Working through a nanobody against a GIY-YIG domain: one surface, one round at a time

The chemical problem here is a surface of mixed character. The target shows the binder a strand rich in tyrosines and aliphatic side chains, which calls for close nonpolar packing. Acidic residues sit in and beside that patch, and lysines lie at the end of the chain. A binder has to cover the greasy part without leaving the charges unanswered.

The target is a bacterial GIY-YIG domain-containing protein, from a family best known for its nucleases. The binder is a nanobody, a single antibody domain that makes contact mostly through three loops, CDR1 to CDR3. Every structure and every binding effect below is a computed estimate, and only experiments could confirm them.

Target sequence: MNYVYILKCVDGTLYTGWTNNLEKRLKAHSSGKGAKYTRCRLPVELVYYEVYEDKISAMKREYEIKKLKRNEKLELIKK

Starting nanobody: EVQLVESGGGVVQPGGSLRLSCVASRIVNGFIILAWYRQTPGNQRDWLATIRIEGSTEYADSVKGRFTVSRDNAKNTVYLQMNSLRPEDTALYYCRDEMLRYWGQGTLVTVSS

The predicted pose of the binder on its target:
């Protein structure tokens, strides 16, 4: 399984990523061993995820979400 | 917002069975970890069962052997099969997405003679 996710950082900014193991990835982010962006903005909170059987579909979706404006990401989270 | 919708509650006699359903509002949001809880007035919500996306399950001792959690991936639905129901099973039943910590609205189960 492949997951596309959004984290809300302490400064209110949003981080988008993908992973094949969301639980492990969230632990890495929260322990300061995640992406450079989130390491400086702890704590982080999972606010959205999508599930894909196909890795390529998840990677394409991550790319699409990263291009969204903040208000469009917030619409996605609120749905 | 992600909406979880429980259904299948109702009134049954002791010894009866019910199957509850939990559905997400969006197809692309599968449940990574979904749990069932129940609540009686004035009390905290009690954990009953958990199912993970890979199919592994856990149960509270109070319902083990009587309740079964299952999933239908094609329908993005999680079920709680409740057998051998007792009056003490009367409660409001909730599903919860354990990754996002979101609750459904609940479905009422009444077990009375």
């Amino acid at each position: 399984m492949n997951y596309v996710y959004i984290l809300k950082c302490v400064d209110g900014t949003l981080y988008t990523g993908w992973t094949n193991n969301l639980e492990k990835r969230l632990k890495a982010h929260s322990s300061g061993k995640g992406a450079k962006y989130t390491r400086c903005r702890l704590p982080v909170e999972l606010v959205y995820y999508e599930v894909y059987e196909d890795k390529i579909s998840a990677m394409k979706r991550e790319y699409e979400i990263k291009k969204l404006k903040r208000n469009e990401k917030l619409e996605l989270i609120k749905k | 917002e992600v909406q979880l919708v429980e259904s299948g509650g109702g009134v049954v006699q002791p010894g009866g069975s019910l199957r509850l359903s939990c559905v997400a509002s969006r197809i692309v949001n599968g449940f990574i970890i979904l749990a069932w809880y129940r609540q009686t007035p004035g009390n905290q919500r009690d954990w009953l069962a958990t199912i993970r996306i890979e199919g592994s399950t856990e149960y509270a001792d109070s319902v083990k052997g009587r309740f079964t959690v299952s999933r239908d991936n094609a329908k993005n639905t999680v079920y709680l099969q409740m057998n051998s129901l007792r009056p003490e099973d009367t409660a409001l039943y909730y599903c919860r997405d354990e990754m996002l910590r979101y609750w459904g609205q609940g479905t009422l189960v009444t077990v009375s003679s």

Numbering is sequential along each chain, so it won't match standard antibody schemes. On the target, the site combines the strand from E45 to Y52, Y3 on a neighboring strand, the helix residues L22, E23 and L26, and the tail around K78 and K79. In the starting model, the binder's CDR3 residues M99 and L100 packed on the strand, D97 hydrogen-bonded to the target's Y49, and R52 in CDR2 formed a salt bridge with the target's E23. CDR1 lay along the strand, with V28 pairing backbone to backbone with the target's V51.

Each round below is compared with the parent sequence, meaning the best design up to that point.

1. Binding with I to G at position 32 (CDR1) and M to W at position 99 (CDR3) was predicted to worsen. In the parent, I32 packed on the target's Y3, L22 and Y49, and its backbone hydrogen-bonded to Y49. G32 kept only the backbone bond. W99 still covered L22, E23 and Y49, and added Y3 and a hydrogen bond to E23, but lost L46. The missing nonpolar side chain at 32 may have cost more than the tryptophan returned, though the pair can't be separated. The parent stayed as it was.

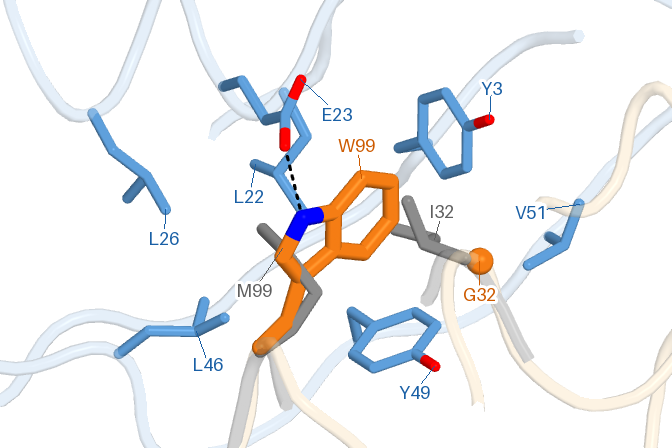
I to G at position 32 and M to W at position 99, with the old side chains in gray, the new ones in orange, and target residues including Y3, L22, E23, L46 and Y49 in blue. Dashes in these pictures mark polar contacts in a single prediction; the text goes by what most predictions agree on, which may be fewer bonds.

2. Following N to D at position 29 and G to N at position 30, the target was predicted to be bound worse than by the parent sequence. Both residues sit in CDR1, near the target strand. N29 had no lasting contact, and D29 only grazed Y49 and E50. Position 30 brushed Y49 and V51 both before and after. Nearby, R26 lost its packing on K79 and V28 lost its packing on E50. Putting a negative charge near the target's own E50 is a plausible problem, but the two mutations came together. Neither was kept.

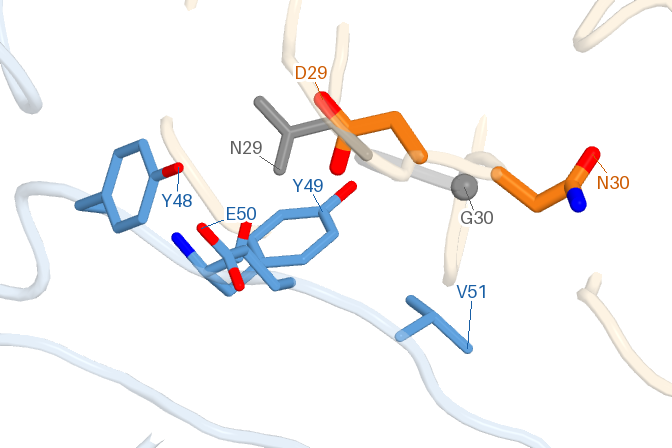
N to D at position 29 and G to N at position 30, shown with the target's Y48, Y49, E50 and V51.

3. Evaluated: L to Y at position 100. This binder was predicted to bind far more weakly than the parent sequence. L100, in CDR3, had packed across the target's L46, V47, Y48 and Y49, a broad nonpolar contact. With Y100 the model gave no placement worth trusting, so its new contacts can't be read. Tyrosine is bulkier and more polar than leucine, which may suit this stretch of strand poorly. L100 was retained.

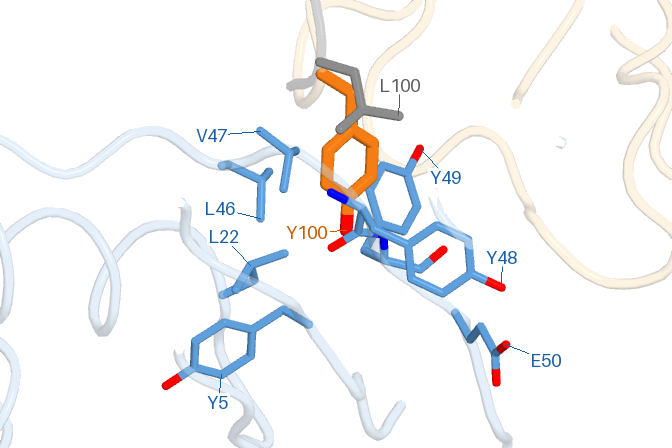
L to Y at position 100, with the variant laid onto the earlier design's pose, beside the target's L46, V47, Y48 and Y49.

4. G to S at position 30 and L to R at position 100, applied to this binder, were predicted to yield a much looser binder of the target. G30 had made only slight contact with the target's Y49 and V51, while L100 held the same broad packing as before. Neither replacement could be placed reliably. A positive charge where leucine had met a largely nonpolar surface is a reasonable suspect, but the test doesn't separate it from the serine. The parent was unchanged.

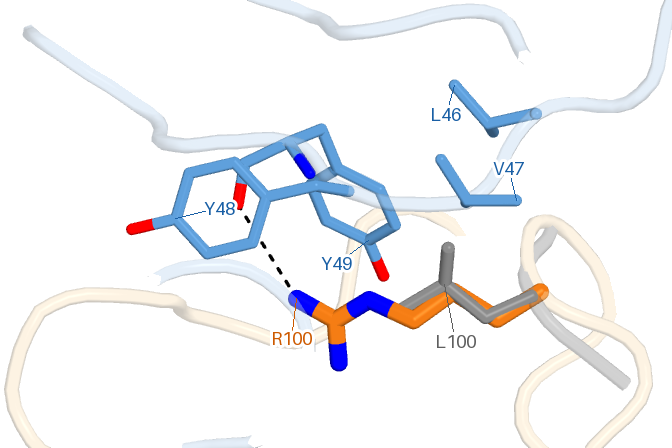
L to R at position 100, shown with the target's L46, V47, Y48 and Y49.

5. Binding with N to G at position 29 and F to A at position 31 was predicted to improve. Both positions are in CDR1 and neither had been a major contact: N29 touched nothing steadily, and F31 only brushed the target's Y49. Afterward G29 grazed V51 and A31 still brushed Y49. Elsewhere, the side chain of the binder's Q3 gained a hydrogen bond to the backbone of K79, while R26 lost its packing on K79. Smaller side chains may have let this loop sit more easily, but credit can't be split between them. Both mutations were carried forward into the new parent.

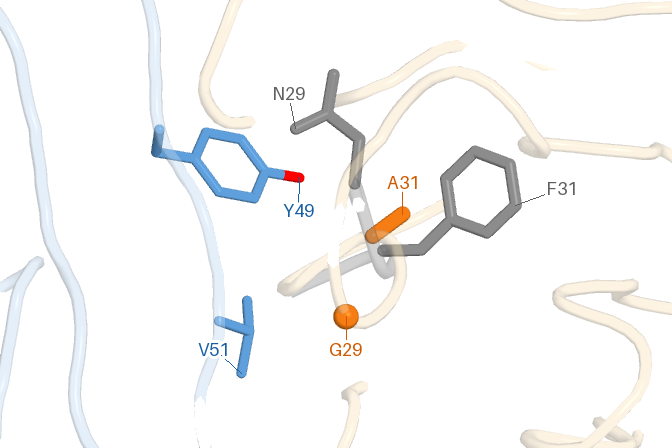
N to G at position 29 and F to A at position 31, with the old binder laid onto the new pose, near the target's Y49 and V51.

6. Following M to Y at position 99, the target was predicted to be bound worse than by the parent sequence. M99 had packed on the target's L22, E23, L46 and Y49. Y99 kept L22, L46 and Y49 and exchanged E23 for L26, so it was hardly short of contacts itself. The losses were next door: I32 came off L22 and I33 came off E23, while Q3 gained packing on K79. A bulky aromatic ring may have crowded its neighbors. M99 stayed.

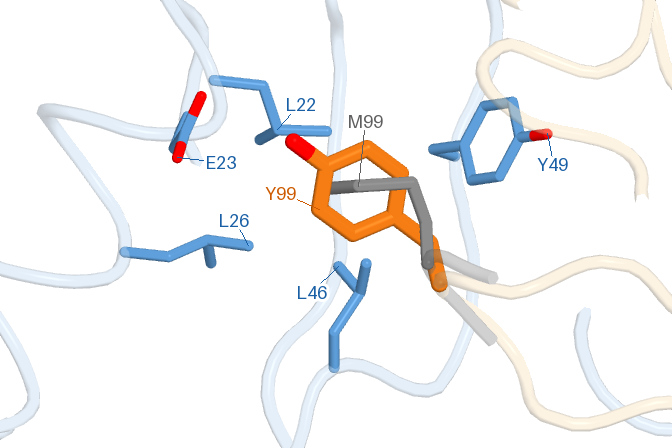
M to Y at position 99, shown with the target's L22, E23, L26, L46 and Y49.

7. Evaluated: R to L at position 52. This binder was predicted to bind far more weakly than the parent sequence. R52, in CDR2, had formed a salt bridge with the target's E23. L52 made no steady contact with the target, and I32 also lost its packing on L22. Leucine has no charge to offer, so the likely cost was leaving E23 without its partner. The arginine was kept.

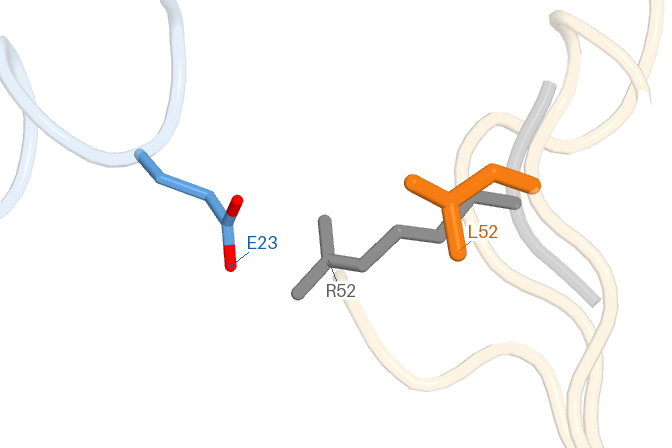
R to L at position 52, beside the target's E23.

8. A to G at position 31 and M to Y at position 99, applied to this binder, were predicted to yield a much looser binder of the target. A31 had only brushed the target's Y49, whereas M99 packed on L22, E23, L46 and Y49. The model could not position either new residue with confidence. Y99 alone had already been predicted to weaken this same parent, though by less, so G31 evidently did not rescue it. Glycine's extra backbone freedom may have added to the harm. Neither mutation went forward.

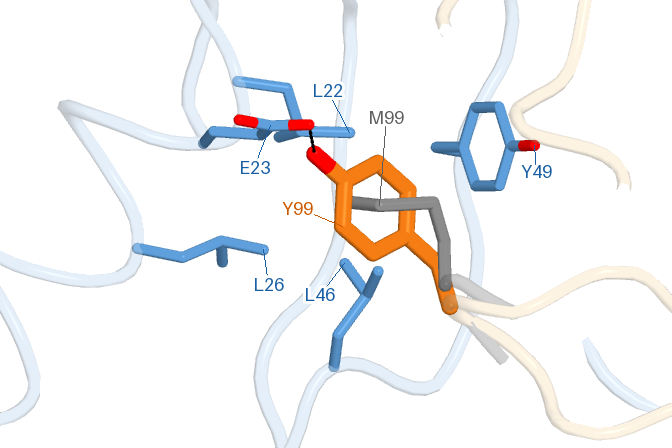
M to Y at position 99 from the paired variant, shown with the target's L22, E23, L26, L46 and Y49.

9. Binding with D to E at position 97 was predicted to improve. This CDR3 residue hydrogen-bonded to the target's Y49 and packed on it, and the glutamate did both as well. The changes came elsewhere: the backbone of E1 gained hydrogen bonds with the backbones of K78 and K79, while Q3 lost its bond to K79 and I53 lost its packing on V51. Glutamate keeps the negative charge on a longer side chain, which may have let the binder settle slightly differently without giving up Y49. E97 joined the parent.

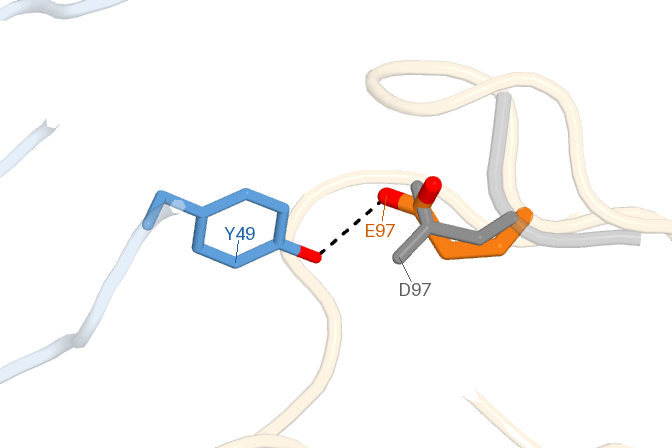
D to E at position 97, beside the target's Y49.

10. Following G to V at position 30 and M to L at position 99, the target was predicted to be bound better than by the parent sequence. V30 brushed the target's Y49 and V51 much as G30 had. L99 packed on L46 and Y49 but no longer on L22 or E23. In turn, R52 now packed on E23 as well as pairing with its charge. The contacts don't fully explain why a shorter list of partners at position 99 went with a better prediction, and the two mutations can't be credited separately. Both were carried forward.

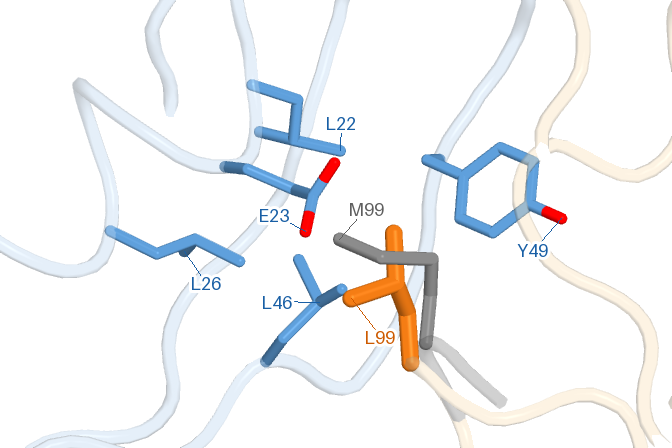
M to L at position 99, shown with the target's L22, E23, L26, L46 and Y49.

11. Evaluated: E to D at position 97 together with L to I at position 99. This binder was predicted to bind far more weakly than the parent sequence. E97 had held the target's Y49 by a hydrogen bond and by packing, and L99 had packed on L46 and Y49. No dependable pose came back for the variant. Both replacements are conservative, keeping charge at 97 and nonpolar character at 99, so neither property accounts for the drop. The pair doesn't show which was responsible, and the parent stood.

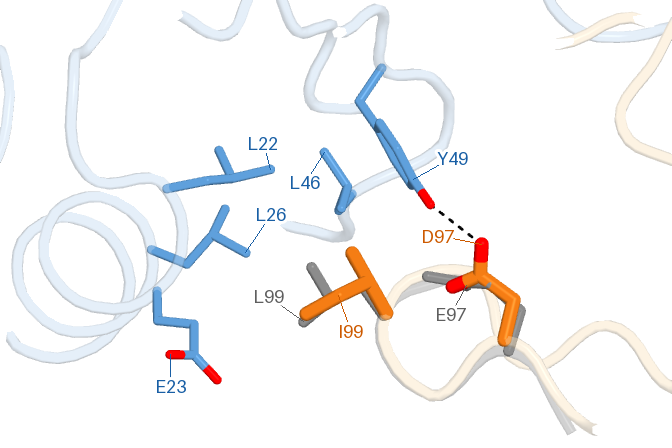
E to D at position 97 and L to I at position 99, shown with target residues including L22, E23, L46 and Y49.

12. V to S at position 30 and L to K at position 100, applied to this binder, were predicted to yield a much looser binder of the target. V30 had made light contact with the target's Y49 and V51, and L100 had packed on L46, V47, Y48 and Y49. The modelled position of the variant was too uncertain to read. Lysine would bring a charge to a mostly nonpolar contact, a likely source of trouble, though the serine could have contributed. Both mutations were dropped.

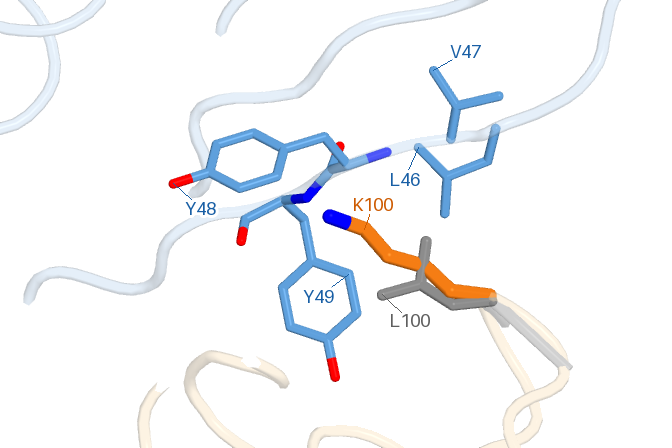
L to K at position 100, with the variant laid onto the earlier design's pose, beside the target's L46, V47, Y48 and Y49.

13. Binding with G to K at position 29 was predicted to worsen greatly. G29 had grazed the target's V51, and K29 did no more than that. What disappeared was next to it: V28 lost its backbone-to-backbone hydrogen bond with V51. A long side chain at 29 may have disturbed the way this part of CDR1 lay along the strand. The glycine stayed.

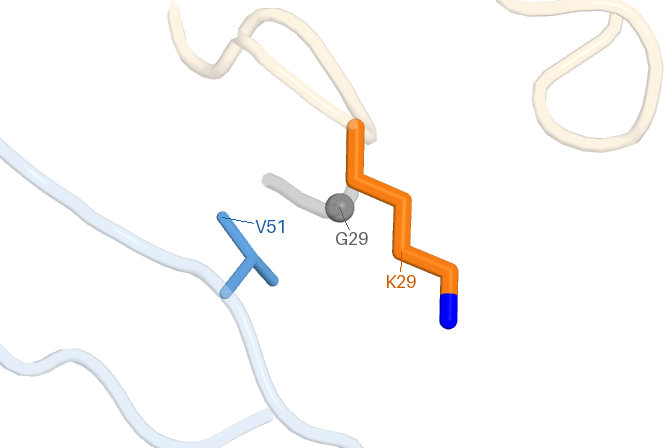
G to K at position 29, near the target's V51.

14. Following R to H at position 101 and Y to I at position 102, the target was predicted to be bound about as well as by the parent sequence. R101, in CDR3, had formed a salt bridge with the target's E45, and H101 made no steady contact. Position 102 had none before or after. V28 gained packing on Y52, while L99 lost its packing on Y49. The salt bridge to E45 may therefore contribute little, or its loss may have been offset. With no predicted gain, the parent was left alone.

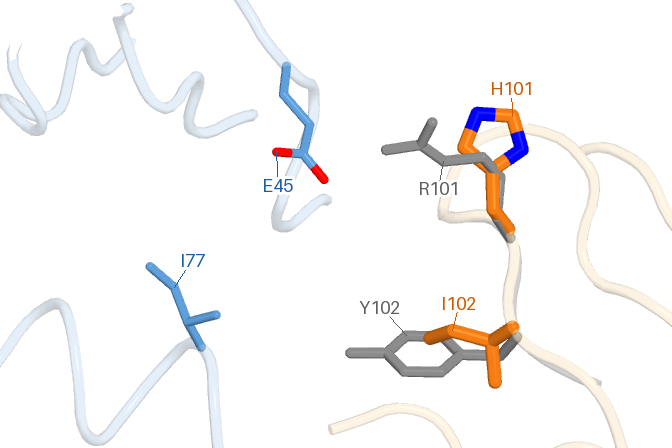
R to H at position 101 and Y to I at position 102, shown with the target's E45 and I77.

15. Evaluated: G to V at position 29. This binder was predicted to bind far more weakly than the parent sequence. G29's light touch on the target's V51 vanished, and the whole binder shifted on the surface. I27 gained packing on V51, and A31 gained packing on Y3 and a backbone hydrogen bond to it. In exchange, E1 lost its backbone bonds with K78 and K79 and its packing on K78. Valine is nonpolar and uncharged, so bulk at this position looks like the likelier problem than charge. G29 was kept.

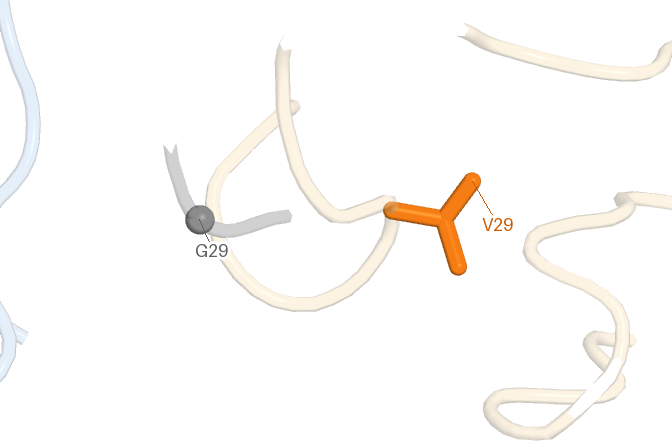
G to V at position 29, with the old binder laid onto the new pose and no target residue close enough to be drawn.

16. L to I at position 99, applied to this binder, was predicted to yield a much looser binder of the target. I99 still packed on the target's L46 and Y49, just as L99 had. The recorded loss was R52's packing on E23. Leucine and isoleucine match in size and polarity but branch differently, so side-chain shape may matter here. The contacts alone don't account for so large a drop. L99 remained in the parent.

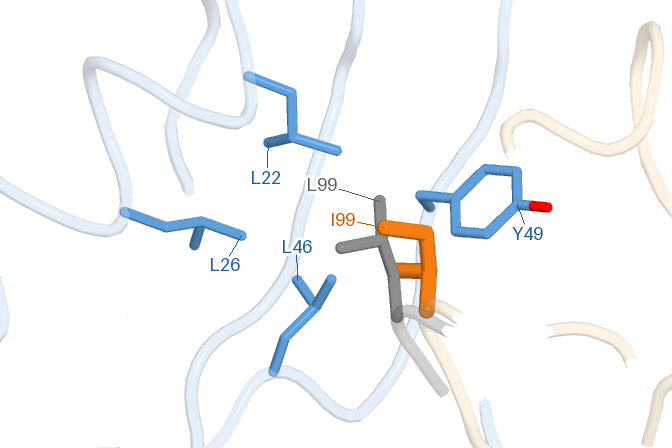
L to I at position 99, shown with the target's L22, L26, L46 and Y49.

17. Binding with I to K at position 33 was predicted to hold, at about the parent's level. I33, in CDR1, had packed on the target's E23, and K33 formed a salt bridge with it instead. I53 gained packing on M1, and L99 moved its packing from Y49 to E23. The new attraction between opposite charges may simply have balanced the nonpolar contact given up. Without a predicted advantage, I33 stayed.

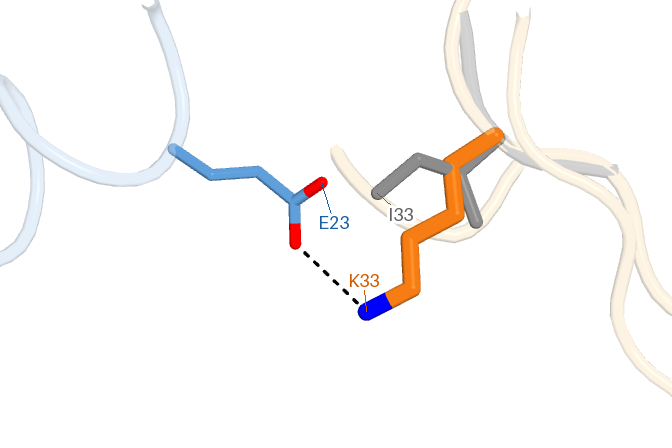
I to K at position 33, beside the target's E23.

18. Following R to Y at position 52, the target was predicted to be bound far worse than by the parent sequence. R52 had both packed on the target's E23 and formed a salt bridge with it, whereas Y52 only grazed it. E1 also lost its packing on K78. Tyrosine is large enough to make contact but carries no positive charge to pair with the glutamate, which probably explains much of the loss. The parent kept its arginine.

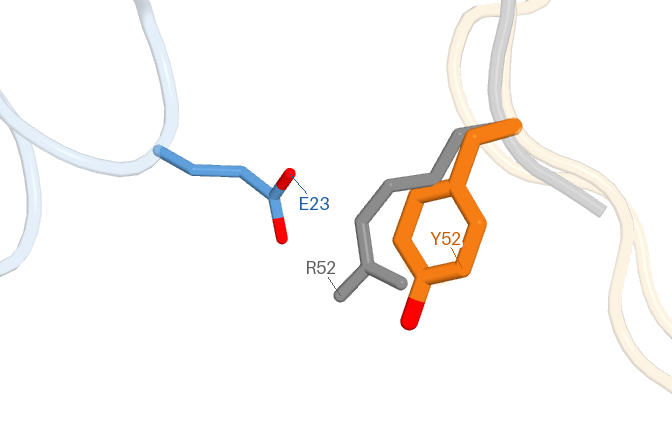
R to Y at position 52, beside the target's E23.

The best design overall was therefore the parent that came out of round 10. It carries G29, V30, A31, E97 and L99, and it was predicted to bind far better than the starting nanobody.

Final nanobody: EVQLVESGGGVVQPGGSLRLSCVASRIVGVAIILAWYRQTPGNQRDWLATIRIEGSTEYADSVKGRFTVSRDNAKNTVYLQMNSLRPEDTALYYCREELLRYWGQGTLVTVSS

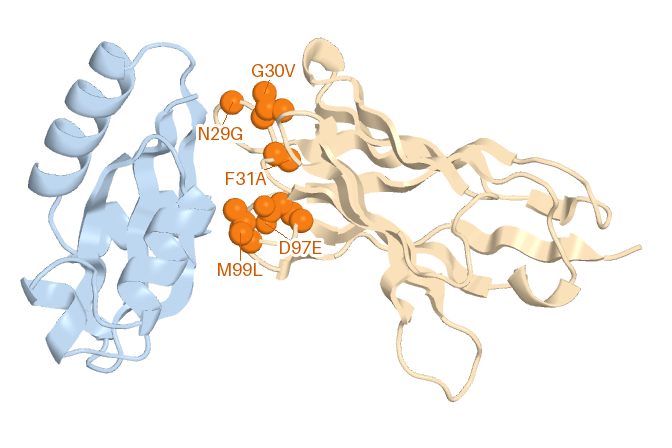
The whole final complex, with the target in pale blue, the binder in pale orange, and the side chains that differ from the start as orange spheres.

So what does this target want from a binder? The predictions favor a nonpolar CDR3 tip against the strand from L46 to Y49. Leucine at position 100 looks central: tyrosine alone was predicted to be far worse, and arginine and lysine fared as badly, though each of those came with a serine at 30. Position 99 also favors leucine. Isoleucine was predicted to be far worse and tyrosine weakened the earlier methionine parent, so greasiness or ring size alone isn't enough. Leucine's own gain, however, arrived together with V30.

For the target's E23, the predictions favor a positive charge from position 52. Both uncharged replacements for arginine there, leucine and tyrosine, were predicted to be far worse. Position 33 is more tolerant, with isoleucine and lysine about equal. At position 97, an acidic side chain that reaches the target's Y49 is favored, and glutamate was predicted to be better than aspartate when tested alone.

CDR1 needs to lie neatly along the strand, with V28 paired to the target's V51. Glycine at 29 is favored, and lysine or valine there is best avoided. Alanine at 31 arrived with that glycine, so its own share is unknown. Valine at 30 is likewise promising but unisolated. I32 offers nonpolar cover for Y3 and Y49, and its one replacement, glycine, was tested only alongside a tryptophan at 99. The salt bridge from R101 to E45 looks dispensable in the predictions. Above all, they favor keeping charge off the leucine patch, keeping a positive charge facing E23, and keeping bulk out of position 29.